The target is tRNA pseudouridine synthase from Archaea, possibly a single domain of it.

Target sequence: MIAFGYHGDSFHGSQIQPDIRTVEGSLKKALKKLTWWSEGCLEICSRTDAGVSVRMNLACIILPKSLIDKISPRSMIRAINDNLPVGMVAWHVKEVTSNTRARKANFRHYLYRLEAVEDWPSNPNEELFNQACSLIEGRHDFTNLCKIEGDVDPNRVIDECSPWLDSKGEIIGVSVKARAFLWNQVRRIASAISGVVSGRISLDQLMSAMENPNIPVDLGRANSDGLILWSISHDEFNIVVNKNTINEINFTKRPQDPREYMRWLSLMRHEMAAFLEREWLIRLNLE

Starting minibinder: SGDYNNLTDEEVEATDAAFKAEIKGYRKQEKALIKQIEAAIAAGGEDGENTPEAKRLRRELAAVKEKHAPVTDELLRHNPTDSN

Structure prediction before any mutation:
């Protein structure tokens, strides 16, 4: 099993598509070049849309035991990375049992940088933020906070919805944890929380939208560039994760002048990319 | 051996299909009860939400949701699909 990450702007999502660079396609190509590919050898833990950045996704790769025993973990990571595009990096590998399922994680942890949402206020009310999070936590029908596709059951349990605080204790985003998320669910949660905190929607409107899933309500969908898949908890993949790093961030504050906003969005993307690169380098140096 | 899974793809699909069929049944019952609740509220005038019929139907809906929830949890425990 490998842990790997990628920049969202380098890929058109995680799933293979014709004539388009994708995360799964890039992994397959690397494994074929190494002569390590076999049909059905690759399982990826989480799917991500175009523009979503990832610190930690997981993949199971079925390899011959003789290969696993001959190549050190460090050499395996180097071989994979030598064949990956620049915007993608494998940073940990562990031998797991042959029946391990990559998708069978305990939970996924997403972060959304709410400052990237247009209506996000310069002085967010913490009490109102926590009230919006409390409505979202727990078991709900999330039909109004996801994209429905086919016959997918929209019932989920959000284990945690809480403020993402910077090094100064200021709210920069939202932290959400669940076993698995519906399509666009975190991006729609981000839009809904920003809407409540800005006054675009009321707490009663959010509560009503969640309690009445048969009455369609559009609470918006935040852009993918603010979203990070931060970590995955998996029983077969015990990595020590320094959770304090997400609270040790000193990102550039969003400007109050709307004429500077688009320049700041460009800076925001670079800062988040640099943050991920630093996280990956720390992990690569621990090998 | 490269035997990653003791179940065949057909056995995995059959298990998931059984959970999905059960969930589809509960969701159909819930939709029907929601329609009946809306009709009962409308028939009750300004106190429609507090009628015995509306309250009875809401208890029935809650009972169906209690049966539905553990089946969805079990499907996600076996085969979680994460997509953002």
């Amino acid at each position: 099993m490998i842990a790997f990450g990628y920049h969202g702007d380098s890929f058109h999502g995680s799933q293979i598509q014709p004539d388009i660079r994708t995360v799964e396609g890039s992994l397959k190509k690397a494994l074929k070049k190494l002569t390590w590919w076999s049909e059905g050898c690759l399982e990826i833990c989480s799917r991500t849309d175009a523009g979503v950045s990832v610190r930690m996704n997981l993949a199971c790769i079925i390899l011959p035991k003789s290969l696993i025993d001959k190549i050190s973990p460090r050499s395996m990571i180097r071989a994979i990375n030598d064949n990956l595009p620049v915007g993608m990096v494998a940073w940990h590998v562990k031998e797991v049992t042959s029946n391990t399922r990559a998708r069978k994680a305990n939970f996924r942890h997403y972060l959304y940088r709410l400052e990237a949402v247009e209506d996000w206020p310069s002085n967010p009310n913490e009490e109102l933020f926590n009230q919006a999070c409390s409505l979202i936590e727990g078991r709900h029908d999330f039909t109004n906070l996801c994209k429905i596709e086919g016959d997918v059951d929209p019932n989920r349990v959000i284990d945690e919805c809480s403020p993402w605080l910077d090094s100064k204790g200021e709210i920069i985003g939202v932290s959400v944890k669940a076993r698995a998320f519906l399509w666009n669910q975190v991006r729609r949660i981000a839009s809904a929380i920003s809407g409540v905190v800005s006054g675009r929607i009321s707490l009663d409107q959010l509560m009503s939208a969640m309690e009445n899933p048969n009455i369609p309500v559009d609470l918006g969908r935040a852009n993918s560039d603010g979203l990070i898949l931060w970590s995955i908890s998996h029983d077969e993949f015990n990595i020590v994760v320094n959770k304090n790093t997400i609270n040790e961030i000193n990102f550039t504050k969003r400007p109050q002048d709307p004429r500077e906003y688009m320049r700041w969005l460009s800076l925001m993307r670079h800062e988040m990319a640099a943050f991920l690169e630093r996280e990956w380098l720390i992990r690569l140096n621990l090998e | 051996s490269g035997d990653y899974n003791n179940l065949t793809d057909e056995e995995v699909e059959a298990t998931d299909a059984a959970f999905k069929a059960e969930i589809k049944g509960y969701r159909k019952q819930e939709k029907a009860l929601i329609k009946q609740i809306e009709a009962a509220i409308a028939a009750g005038g300004e106190d429609g939400e507090n009628t015995p019929e509306a309250k009875r139907l809401r208890r029935e809906l809650a009972a169906v949701k209690e049966k539905h929830a553990p089946v969805t949890d079990e499907l996600l425990r076996h085969n979680p699909t994460d997509s953002n």

All structures and binding outcomes here are computed, not measured.

The first step is Y4->L + D82->L, and predicted affinity falls sharply. No reliable binding mode emerges. Binder Y4 has no lasting target contact, but D82, in the C-terminal tail, hydrogen bonds to target S46, Y110 and the F181 backbone. A leucine side chain cannot make those bonds, so D82->L is the likelier cause.

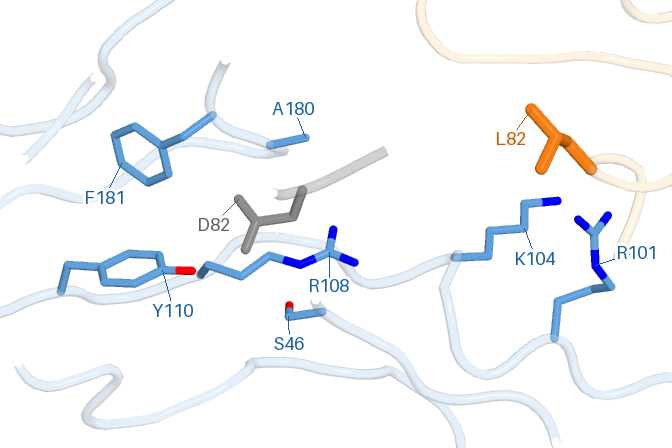
D82->L overlaid on the earlier pose near target S46, R108, Y110 and F181, with the old side chain gray, the new one orange and target residues blue. Only one of the repeated predictions is pictured each time, with dashes for its possible hydrogen bonds; some don't hold up in repeat predictions, and the text doesn't count them.

Back on the starting design, L76->W + R77->Y is expected to give a much weaker binder. In the incumbent (the best design so far), these helix 2 residues rest against target R156 and R179, respectively. The variant has no dependable pose. Two aromatic rings may be too bulky here, though either could be responsible.

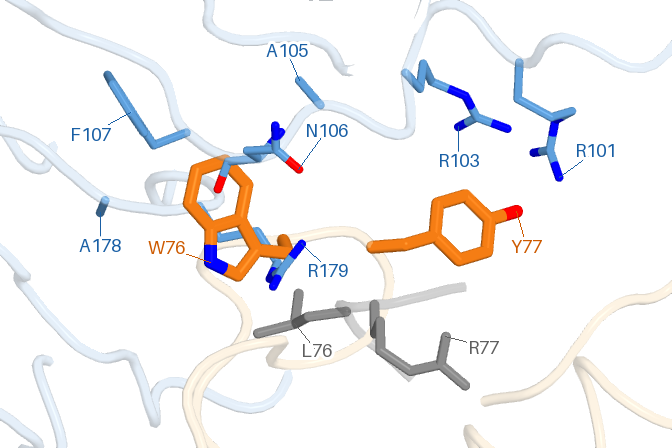
L76->W + R77->Y overlaid on the earlier pose near target R101, R103 and R179.

P80->L + D82->E is computed to be strongly unfavorable, leaving the binder's placement uncertain. Binder P80 lies against target R103 and K104 and probably stiffens the tail. Glutamate keeps the charge of D82 but reaches further, so lost rigidity, misplaced hydrogen bonds or both could explain the result.

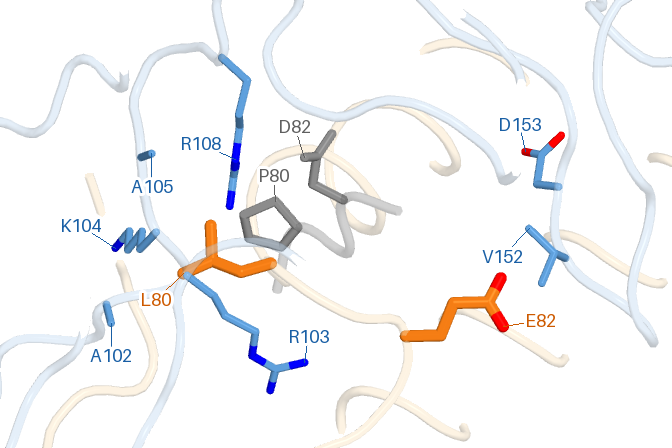
P80->L + D82->E overlaid on the earlier pose near target R103, K104 and R108.

For T72->K + N84->L, the predicted effect is strongly negative, with no convincing complex. Binder T72 hydrogen bonds to target D153, and lysine may be too long to replace it despite the complementary charge. The terminal N84 hydrogen bonds to the backbone of target Q185 and V186, which leucine's side chain cannot do.

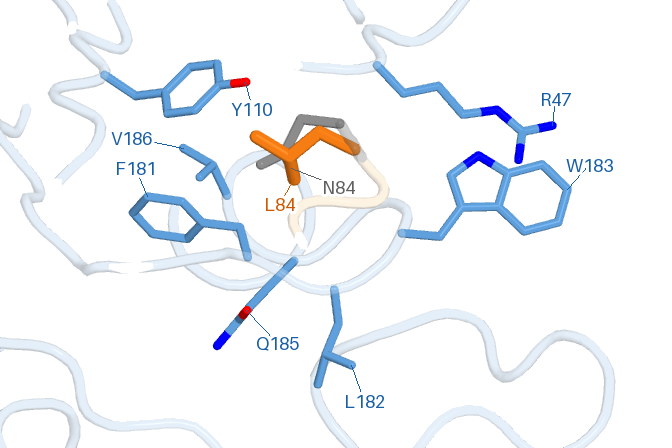
N84->L among target R47, Y110, Q185 and V186.

With D3->Y + R27->Y, predicted affinity drops steeply and the binder finds no settled position. Binder D3 makes no consistent contact, while R27 on helix 1 hydrogen bonds to the backbone of target D151 and V152 and lies against D153. Removing arginine from this acidic loop is the more plausible cause.

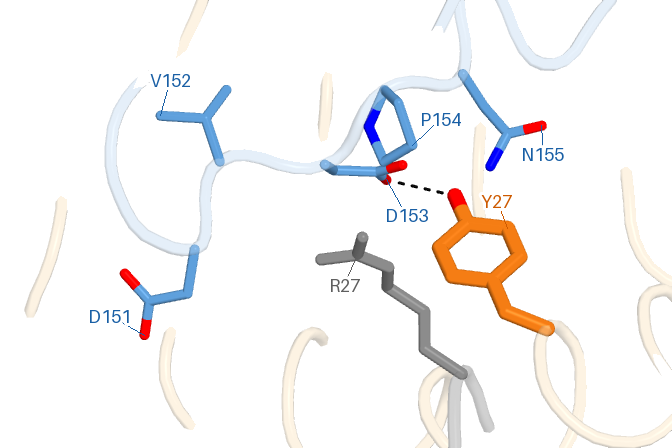
R27->Y beside target D151, V152 and D153.

The next step, D73->E + R77->Q, is computed to be highly unfavorable. Binder D73 forms a salt bridge with target R139, and R77 sits near the like-charged target K104. Keeping the acid and removing a repulsion looks harmless, yet no trustworthy pose results. The contacts do not settle why.

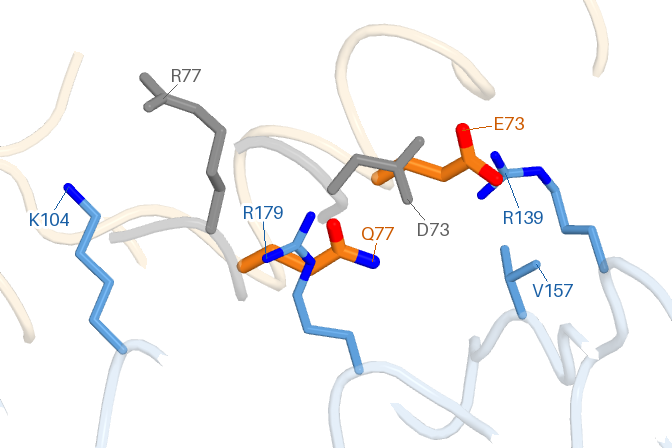
D73->E + R77->Q overlaid on the earlier pose near target K104, R139 and R179.

L76->F + R77->Y is expected to be a far weaker binder, again without a well-defined complex. Phenylalanine is smaller than tryptophan but does not rescue the pair. Since R77->Y appears both times, we cannot tell whether the trouble lies opposite target R156 or R179.

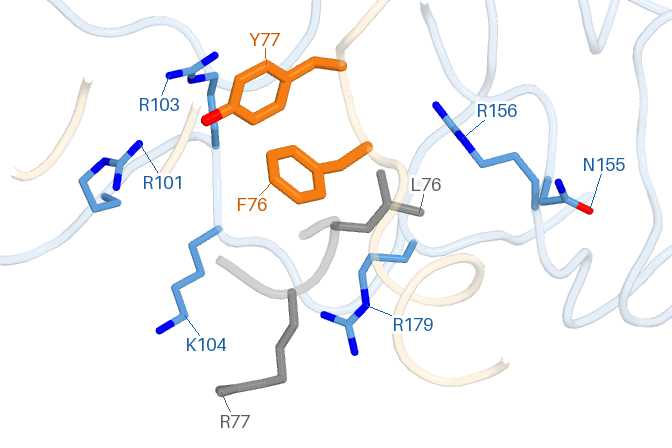
L76->F + R77->Y overlaid on the earlier pose near target K104, R156 and R179.

Predicted affinity falls a long way with R77->M + D82->V, and the binding mode is unresolved. Methionine could plausibly keep the packing against target R179, but valine lacks the carboxylate that binder D82 offers to target S46 and Y110. That is a reasonable suspect, though neither mutation is tested alone.

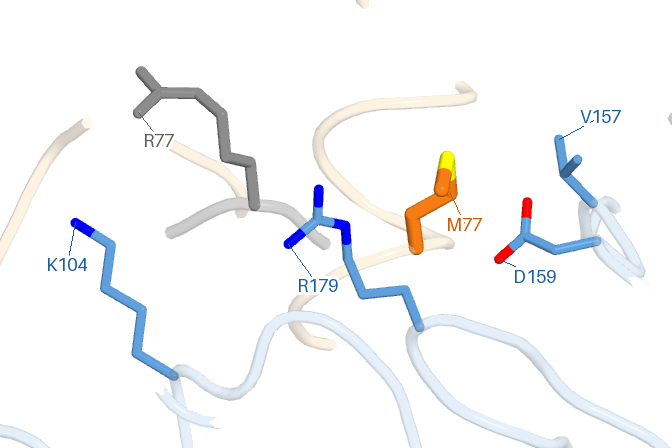
R77->M overlaid on the earlier pose near target K104 and R179.

With I34->V + A69->Y, predicted affinity rises. Binder position 34 only grazes target N214, before and after. On helix 2, A69 contacts target R139, and tyrosine keeps that contact while extending to N155. The ring probably supplies the gain by covering more surface. Both mutations carry forward into the new incumbent.

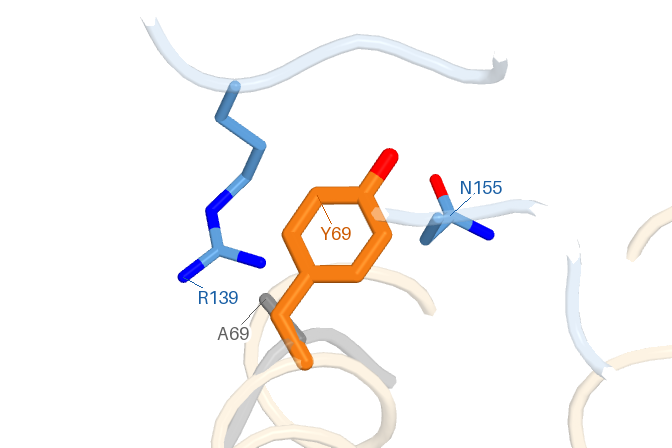
A69->Y beside target R139 and N155.

V12->Y + S83->E leaves predicted affinity essentially unchanged. Binder Y12 leans on target R101, which valine only brushed. E83 gains a salt bridge to target R47, but approaches the acidic D49 and E149 and loses serine's backbone hydrogen bond to W183. Elsewhere, binder N6 gains a hydrogen bond to target N99, while binder N79 loses one to R101. Gains and losses seem to cancel, and the incumbent stays.

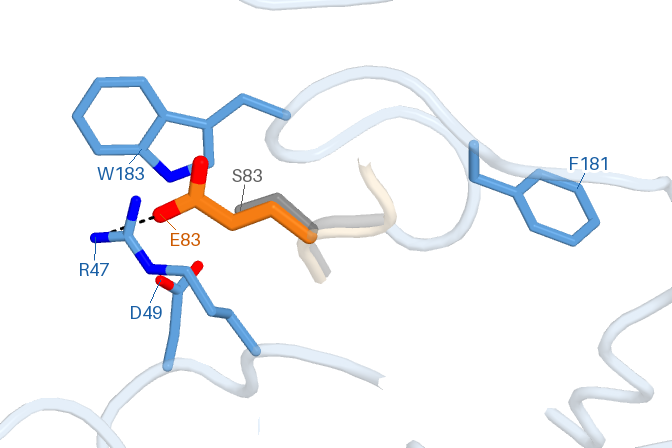
S83->E among target R47, D49, F181 and W183.

R77->K + H78->L is expected to make a stronger binder. Lysine keeps the charge but only skims target K104 and R179, whereas arginine pressed against R179. Binder H78 hardly reached the target, while L78 hydrogen bonds through its backbone to target R101. Binder V12 now also rests on R101, and Y69 hydrogen bonds to target N155. This suggests a better seating of the binder overall, with neither mutation separately credited. Both join the incumbent.

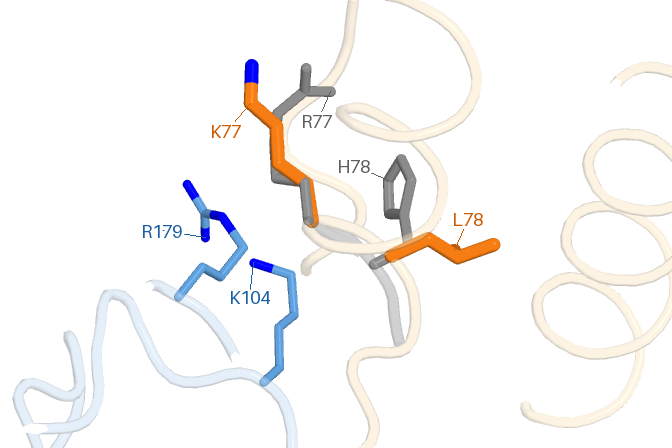
R77->K + H78->L near target K104 and R179.

The predicted effect of V34->P + L76->Y is strongly negative. Binder Y76 keeps leucine's packing on target R156 and adds hydrogen bonds to it and to the D153 backbone. However, binder Y69 loses its bond to target N155, and P34 loses the faint contact with N214. Proline may disrupt helix 1, since it lacks a backbone NH, but the aromatic at 76 cannot be cleared either.

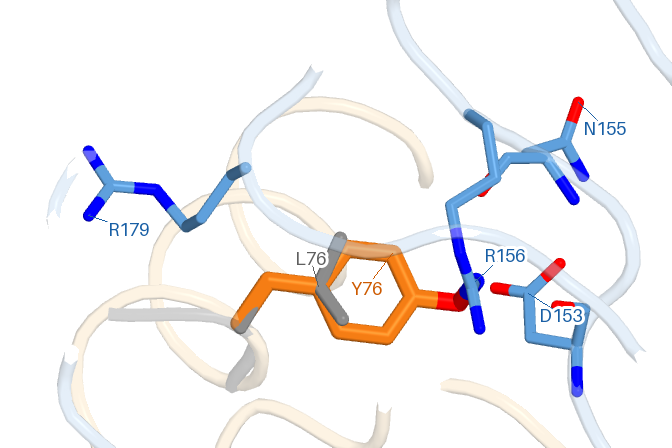
L76->Y beside target D153, N155 and R156.

N6->D + S83->D is computed to be about neutral, so the incumbent stands. Binder position 6 stays at the fringe of target N99. D83 keeps the backbone bond to target F181 and adds packing on R47 and W183, but sits near the like-charged D49. As with glutamate, repulsion may offset the added contact.

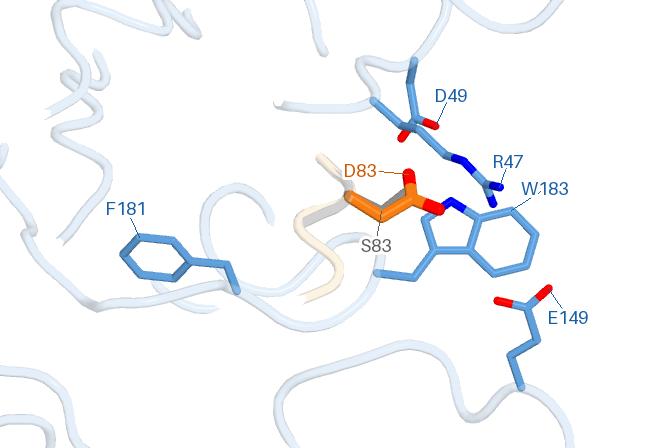
S83->D among target R47, D49, F181 and W183.

With V12->A + L78->Y, predicted affinity falls sharply. Binder A12 loses valine's contact with target R101. Y78 loses the backbone hydrogen bond to that same arginine and only brushes target K104. Both mutations release R101, which likely outweighs the contacts that binder K77 and S83 regain with target R179 and W183.

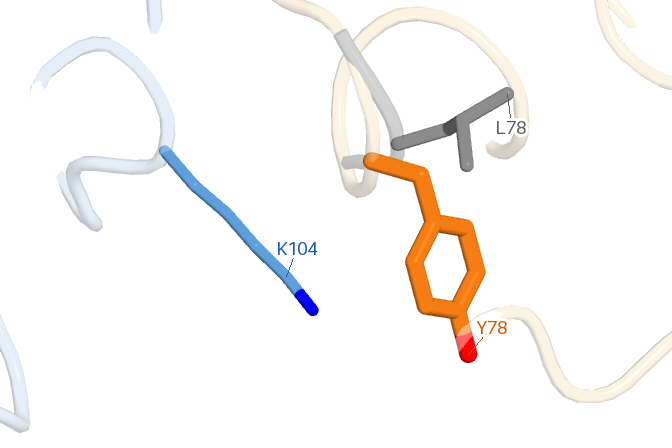
L78->Y near target K104.

The best design overall carries I34->V + A69->Y + R77->K + H78->L and is expected to be a much stronger binder than the start, with a confidently modelled interface.

Final sequence: SGDYNNLTDEEVEATDAAFKAEIKGYRKQEKALVKQIEAAIAAGGEDGENTPEAKRLRRELAAVKEKHYPVTDELLKLNPTDSN

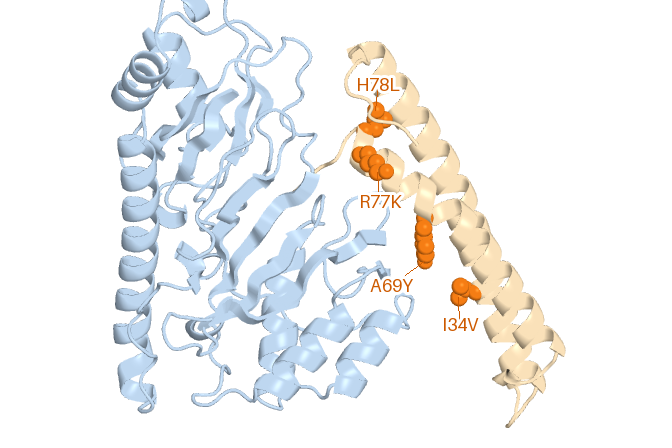
The final complex, with the target pale blue, the binder pale orange and side chains that differ from the start as orange spheres.

Because mutations come in pairs, the lessons for single positions are inferences. The predictions favor a tail with proline at 80 against target R103 and K104, and short polar side chains at 82 and 84. Binder D82 hydrogen bonds to target S46 and Y110 and forms a salt bridge with R108, while N84 bonds to the backbone of Q185 and V186. Between them, position 83 tolerates an acid with no predicted gain.

On the helices, the predictions favor binder R27, H68 and T72 as hydrogen-bond partners for the target's acidic D151 to D153 loop. They also favor an aspartate at 73 opposite target R139, a tyrosine at 69 spanning R139 and N155, and a leucine at 76 against R156. Binder V12, the L78 backbone and N79 together hold target R101. At 77, lysine is the only replacement seen in a favorable pair.

They disfavor designs that put hydrophobic residues at 82 or 84, lengthen the acids at 73 or 82, remove R27, place aromatics at 76 or 77, introduce proline into helix 1, or give up the hold on target R101.